Side-chain substitutions in a minibinder against a bacterial ribonuclease P protein

The starting design is a 67-residue minibinder, modelled with two of its strands and one helix lying against the protein component of bacterial ribonuclease P.

Target sequence: MHNLKTDSDFSFKKENRIKSKNAFQIVYKTGRSVVDSMSVMYVLANDEKNIKIGFAVGKKMGNAVVRNRVKRLMREVFRHRRSELKDSIHIIWVARKKLIAADIYTYDRIFMRLAKRAGILK

Starting binder sequence: DDNEPMVLVPFNPETDDLNKALDELMQILFERVDPSRIKRIVEVGIYEVEWDGEDSKYILVLFVELN

Folding the sequences together gives this model.
Amino acid sequence: MHNLKTDSDFSFKKENRIKSKNAFQIVYKTGRSVVDSMSVMYVLANDEKNIKIGFAVGKKMGNAVVRNRVKRLMREVFRHRRSELKDSIHIIWVARKKLIAADIYTYDRIFMRLAKRAGILK
Amino acid sequence: DDNEPMVLVPFNPETDDLNKALDELMQILFERVDPSRIKRIVEVGIYEVEWDGEDSKYILVLFVELN
Repeated sequence: MHNLKTDSDFSFKKENRIKSKNAFQIVYKTGRSVVDSMSVMYVLANDEKNIKIGFAVGKKMGNAVVRNRVKRLMREVFRHRRSELKDSIHIIWVARKKLIAADIYTYDRIFMRLAKRAGILK
Repeated sequence: DDNEPMVLVPFNPETDDLNKALDELMQILFERVDPSRIKRIVEVGIYEVEWDGEDSKYILVLFVELN
């Protein structure tokens, strides 16, 4: 039985890492943010027929267990909602302090609200 | 944008100069908003970012409130 991490090897080939770095730099200079009290969503259109997303949590928001839980919940929401998003976008979803202790339904509600405001829903 | 814009830059705390990164953040912020509208700094902080299941790099975040 193959390892569940097979997809991650594919996404971090040498060419993809260079592209990912460049796309990340472009997002912070040309992307637009939508903000609420619980999180920030940073978005930019790209040329590829895909969605690339980064999950951001502050170093001071908790220990590694807390931060890993935040990123896991964010990833789970994205996996659930991906089919409802336009493609050809780069996203950075940034947790604010109030999101840390929230349940997954709150994560989902905030994600979809910000995605709607960002204009990235199908 | 909102009254609470956020700007960010890539930042490697082991290799990058914090003062340079802050200057770059301020340049990006001033390209997007009139400095006279900045009411206060809400947050300056280092965030870790996970991309596609790989351990990620860091960003330096600046979050401000506007009038």

The binder's second strand pairs with a target strand, forming backbone hydrogen bonds from Ile46, Glu48 and Glu50 to target Lys59, Val57 and Phe55, respectively. Its first strand lies across target Phe24, Tyr28, Val40 and Tyr42, and its helix also meets target Tyr28. The structures and effects described here all come from comparing computed models of the interface, and none has been measured. Each round modifies the best design so far and is judged against it.

In round 1, p.Glu48Asp is expected to leave affinity essentially unchanged. Binder Glu48, on the second strand, packs against target Val57 and Arg67 and forms salt bridges with target Arg67 and Lys71. Aspartate, one methylene shorter, gives up the packing and the Lys71 bridge but keeps the Arg67 bridge and the backbone bond to Val57, which apparently suffice. The starting design is retained.

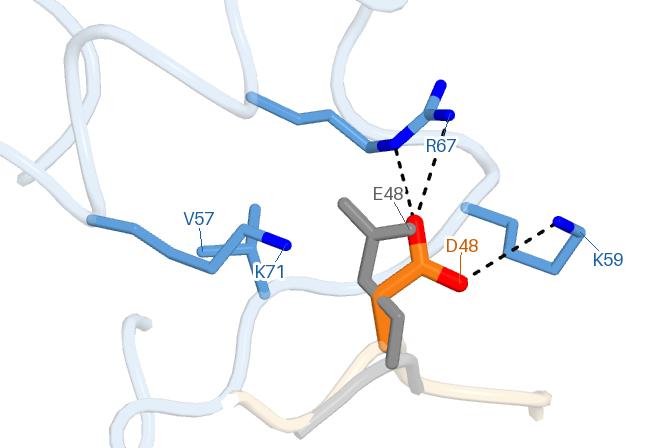
The p.Glu48Asp substitution near target Val57, Arg67 and Lys71, with the old side chain gray, the new one orange and target residues blue. The close-ups each come from a single predicted structure, whose polar contacts are dashed; only those that persist from model to model count as bonds in the text.

Round 2 introduces p.Tyr47Phe + p.Glu48Phe, and the pair is expected to reduce affinity greatly. Binder Tyr47 rests on target Ala56, Val57, Gly58, Met61 and Val94, and phenylalanine preserves all of these contacts except Met61. Binder Phe48, by contrast, only grazes the target, losing both salt bridges and the backbone bond. An uncharged ring seems a poor partner for a basic patch, although the two effects cannot be separated. Neither substitution is kept.

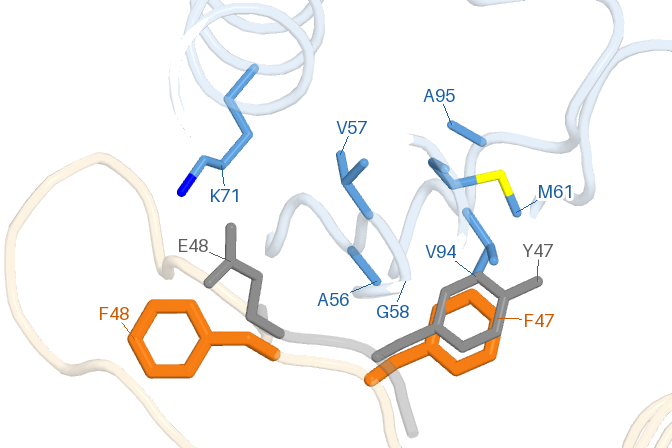
The p.Tyr47Phe + p.Glu48Phe substitutions beside target Ala56, Val57, Met61, Lys71 and Val94.

With p.Asp2Val + p.Tyr47Val in round 3, a large reduction in affinity is expected. Binder residue 2, in a loop, makes only glancing contact before and after. Binder Val47 reaches just Ala56 of the target surface that tyrosine covered, the binder shifts, and its backbone bonds to target Val57 and Lys59 disappear. A short side chain may support this end of the strand poorly, though the loss of Asp2 could contribute. The pair is discarded.

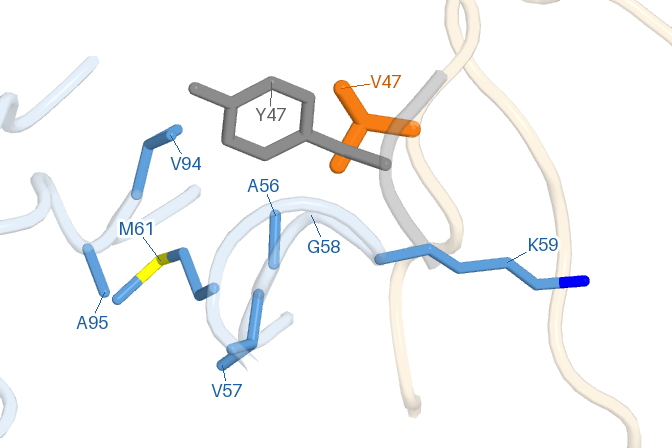
The p.Tyr47Val substitution with target Ala56, Val57, Gly58, Lys59 and Val94.

Round 4 tests p.Glu48Lys alone, which is expected to reduce affinity. The lysine forms neither of the glutamate's salt bridges and scarcely meets the target, and the binder's backbone bonds to target Val57 and Lys59 are again lost. Placing a positive charge opposite target Arg67 and Lys71 probably loosens the strand pairing. The starting design remains the best design so far.

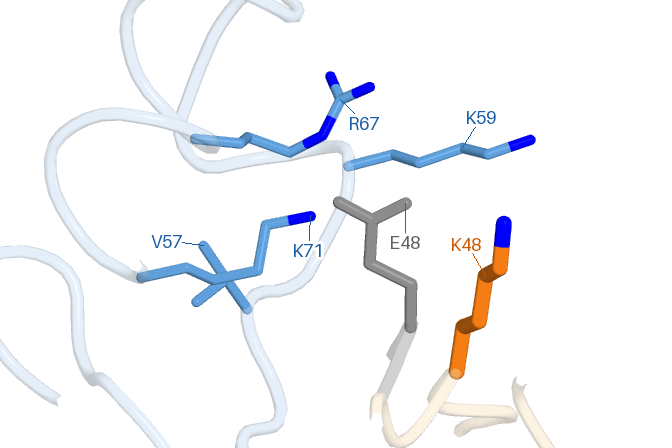
The p.Glu48Lys substitution near target Val57, Lys59, Arg67 and Lys71.

The substitution in round 5, p.Ser56Gly, is expected to enhance affinity. This residue lies in the binder loop between the second and third strands, and neither serine nor glycine holds a consistent contact with the target here, so the contacts do not explain the gain. Glycine can adopt backbone angles that other residues find costly and might ease the turn. Gly56 is carried forward.

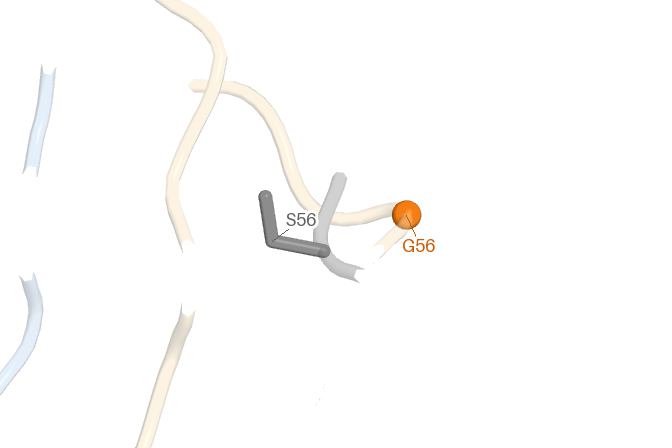
The p.Ser56Gly substitution, with no target residue near enough to be drawn.

Round 6 combines p.Met6Gln + p.Pro10Thr on the first strand, and is expected to reduce affinity sharply. Binder Met6 packs against target Val40, Tyr42 and Val94, whereas glutamine retains only Val40. Binder Pro10 lies against target Phe24, Gln25 and Tyr28, whereas threonine merely brushes Gln25. Both substitutions bring polar groups to largely hydrophobic surfaces, a plausible cause of the decline, but their shares are unknown. Both are dropped.

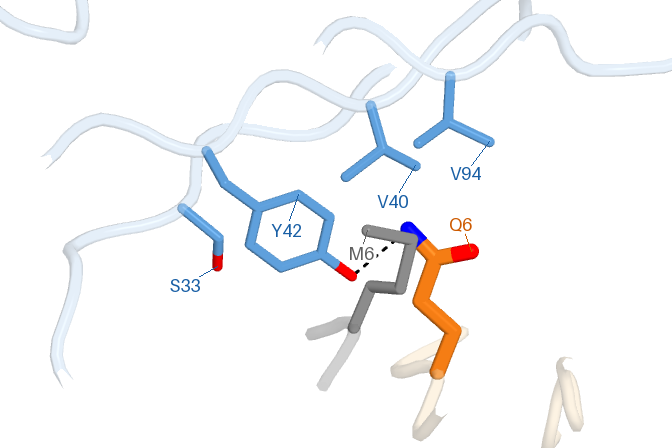
The p.Met6Gln substitution with target Ser33, Val40, Tyr42 and Val94.

For p.Met6Glu, in round 7, the expectation is reduced affinity. The glutamate still packs against target Val40 and Tyr42 and adds hydrogen bonds to target Ser33 and Tyr42. However, it no longer reaches target Val94, and binder Pro10 loses target Phe24. The new bonds apparently fail to repay the lost packing and the cost of placing a carboxylate among nonpolar groups. Methionine stays.

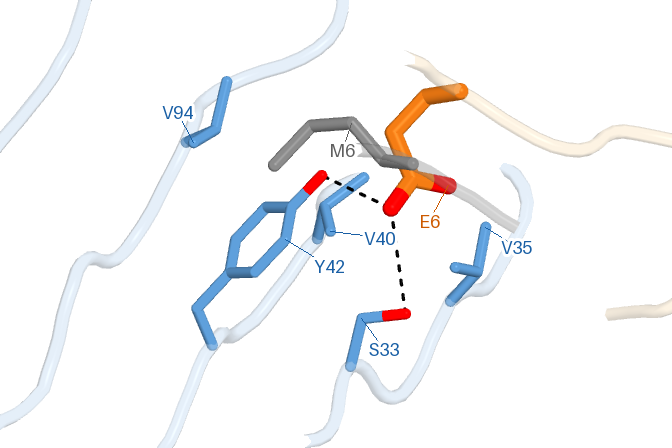
The p.Met6Glu substitution among target Ser33, Val40, Tyr42 and Val94.

Round 8 brings p.Pro5Glu + p.Phe11Tyr, which together are expected to enhance affinity. Binder Pro5, on the first strand, has no lasting target contact, while glutamate forms a hydrogen bond to target Ser33, this time with Met6 still in place. Binder residue 11, in a loop, makes no regular contact as either phenylalanine or tyrosine. The new bond may help, but neither substitution is tested alone. Both join Gly56 in the best design so far.

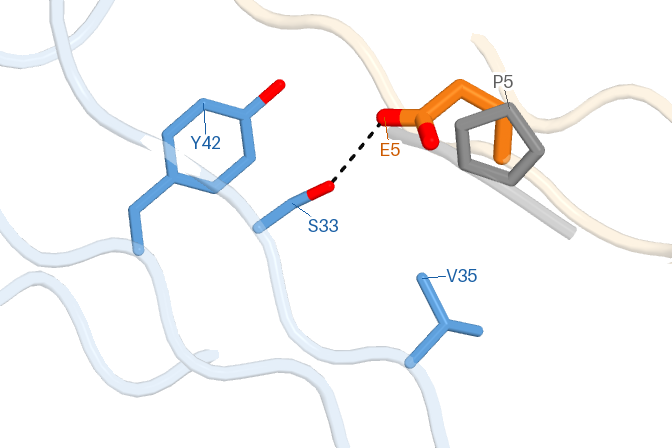
The p.Pro5Glu substitution near target Ser33, Val35 and Tyr42.

In round 9, p.Glu48Asp is applied to this updated design, with no appreciable change in affinity expected. Aspartate loses the glutamate's packing but here keeps the salt bridges to both target Arg67 and Lys71, along with the backbone bond to target Val57. Charge therefore seems to matter more than length at this position. Glu48 is retained.

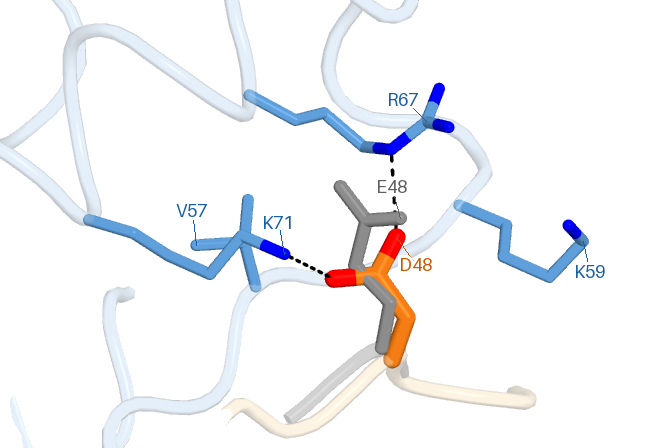
The p.Glu48Asp substitution in the updated design, with target Val57, Arg67 and Lys71.

Round 10, p.Tyr47Asn + p.Glu48Tyr, is expected to reduce affinity substantially. Binder Asn47 barely reaches the target surface around Ala56, Gly58 and Val94 that tyrosine covered, and binder Tyr48 forms neither the salt bridges nor the backbone bond. Farther away, binder Glu24 and Arg32 lose hydrogen bonds to target Tyr28. Removing packing and charge pairing together appears to unsettle the wider interface, and the pair is set aside.

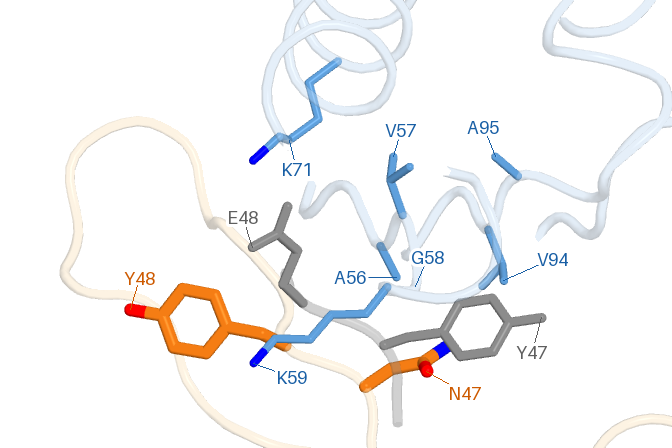
The p.Tyr47Asn + p.Glu48Tyr substitutions near target Ala56, Val57, Gly58, Lys71 and Val94.

When round 11 pairs p.Glu48Lys + p.Lys57Arg, affinity is expected to fall. Binder Lys48 again forfeits the bridges to target Arg67 and Lys71, and the backbone bonds to target Val57 and Lys59 go with them. On the binder's third strand, Lys57 packs against target Phe24, a contact that arginine does not maintain. The outcome resembles that of p.Glu48Lys alone, so the charge reversal could account for it. Neither substitution is adopted.

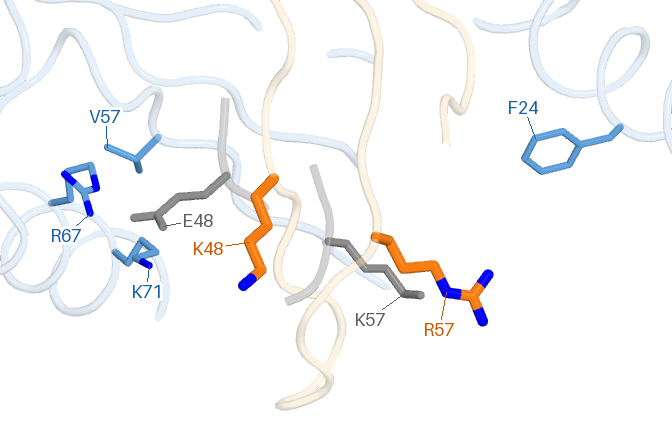
The p.Glu48Lys + p.Lys57Arg substitutions with target Phe24, Val57, Arg67 and Lys71.

In round 12, p.Glu48Lys + p.Glu50Tyr is expected to reduce affinity by a wide margin. Both binder positions keep their backbone bonds, but the salt bridges from Glu48 to target Arg67 and Lys71, and from Glu50 to target Arg75, are gone. Binder Tyr50 packs against target Lys71 instead of Phe55. The decline exceeds that in the earlier Lys48 designs, suggesting that the second acid contributes in its own right. Both glutamates stay.

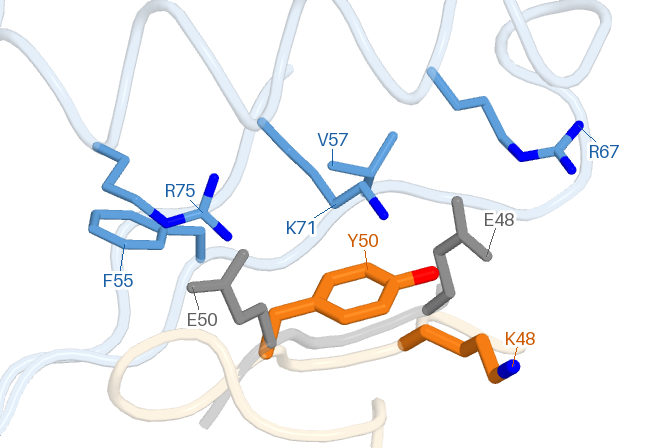
The p.Glu48Lys + p.Glu50Tyr substitutions beside target Phe55, Arg67, Lys71 and Arg75.

Round 13 makes p.Glu4Gln + p.Val9Met on the first strand, and expected affinity stays about level. Binder Gln4 replaces the salt bridge to target Arg96 with a hydrogen bond and packs against target Val35. Binder Met9 rests on target Tyr28, as valine does. Each replacement keeps its partner through similar chemistry, which may explain the tolerance. The best design so far is unchanged.

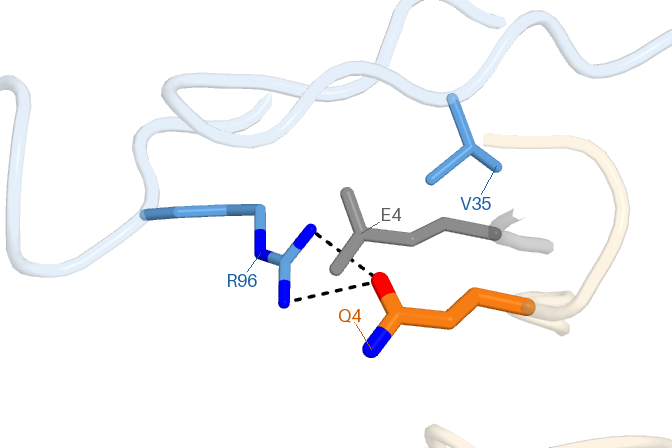
The p.Glu4Gln substitution next to target Val35 and Arg96.

The pair in round 14, p.Tyr47Arg + p.Lys57Tyr, is expected to enhance affinity. Binder Arg47 loses packing against target Ala56, Gly58 and Met61, but its long side chain still reaches target Val57 and Val94, which neither valine nor asparagine packed against. Binder Tyr57 extends the lysine's contact with target Phe24 to include target Lys19 and Ala23. The broad ring may cover this patch better, but the gain belongs to the pair, and arginine could be helpful or simply tolerated. Both are carried forward.

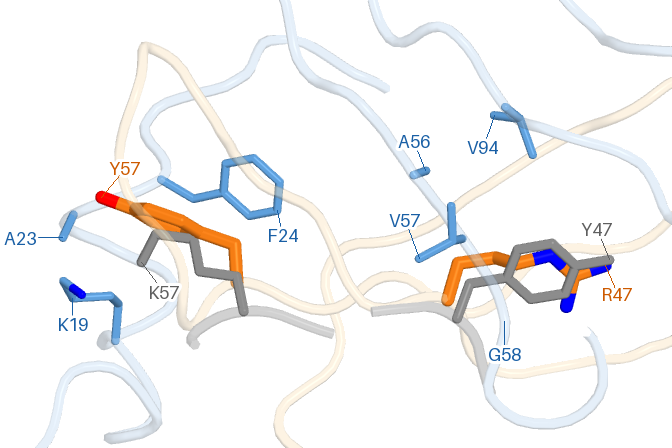
The p.Tyr47Arg + p.Lys57Tyr substitutions with target Lys19, Ala23, Phe24, Val57 and Val94.

Round 15 applies p.Glu43Lys + p.Glu50Leu to the second strand, and a steep drop in affinity is expected. Binder residue 43 has no persistent target contact in either form. Binder Leu50 keeps the backbone bond to target Phe55 and packs against target Lys71, but cannot form the salt bridge to target Arg75. That loss is the likeliest cause, although Lys43 also makes the binder less negative beside a basic target. The pair is not kept.

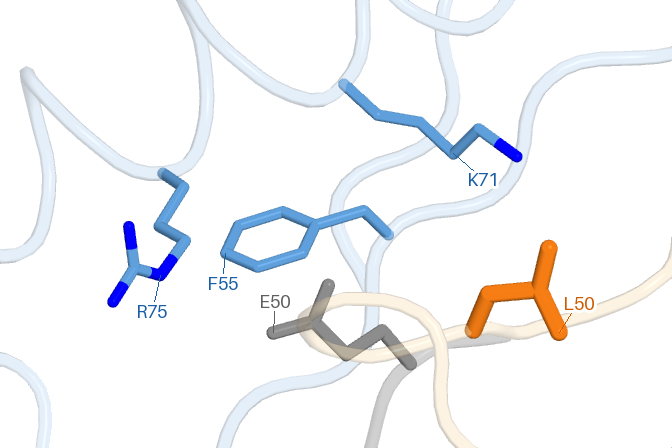
The p.Glu50Leu substitution near target Phe55, Lys71 and Arg75.

In round 16, p.Glu50Arg + p.Glu54Lys is expected to reduce affinity severely. Binder Arg50 retains the backbone bond but loses the bridge to target Arg75 and places a positive charge close to target Lys71. In the adjoining binder loop, Lys54 loses the glutamate's faint contact with target Lys19. As in the previous round, binder Pro10 also parts from target Lys21 and Ile26. Electrostatic repulsion is a reasonable explanation, and both substitutions are discarded.

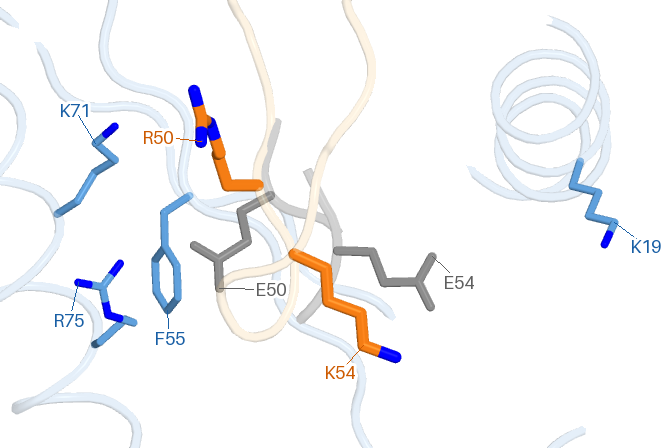
The p.Glu50Arg + p.Glu54Lys substitutions with target Lys19, Phe55, Lys71 and Arg75.

The best design overall is that of round 14, carrying p.Pro5Glu + p.Phe11Tyr + p.Tyr47Arg + p.Ser56Gly + p.Lys57Tyr. Its interface is predicted with confidence, and its expected affinity is far greater than that of the starting design. In this model, binder Gly56 also forms a backbone hydrogen bond with target Lys19.

Final binder sequence: DDNEEMVLVPYNPETDDLNKALDELMQILFERVDPSRIKRIVEVGIREVEWDGEDGYYILVLFVELN

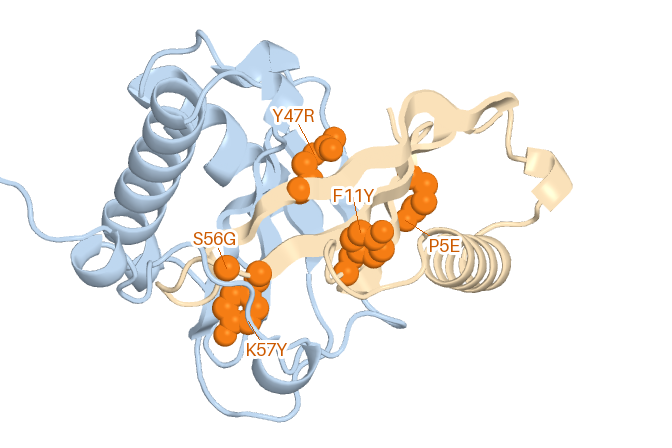
The final complex, with the target pale blue, the binder pale orange and side chains that differ from the start shown as orange spheres.

Against this target, the predictions favor a paired strand with acidic side chains facing the basic helix: glutamate or aspartate at binder position 48 for target Arg67 and Lys71, and glutamate at 50 for target Arg75. Every design with a basic, aromatic or aliphatic residue at either position fares worse, although position 50 is only ever changed alongside another. Binder position 47 appears to suit a side chain long enough to reach target Val57 and Val94, and it need not be aromatic.

The predictions also favor nonpolar packing from binder Met6 against target Val40, Tyr42 and Val94, and from binder Pro10 against target Phe24 and Tyr28. Binder Trp51 makes extensive contact around target Phe24 and Ile92 but is never varied. Glycine is preferred to serine at binder position 56, while Glu5 and Tyr57 are each supported only as part of a pair. What the models disfavor is losing either acid at binder positions 48 and 50, shortening residue 47, or trading the packing at position 6 for polar contacts.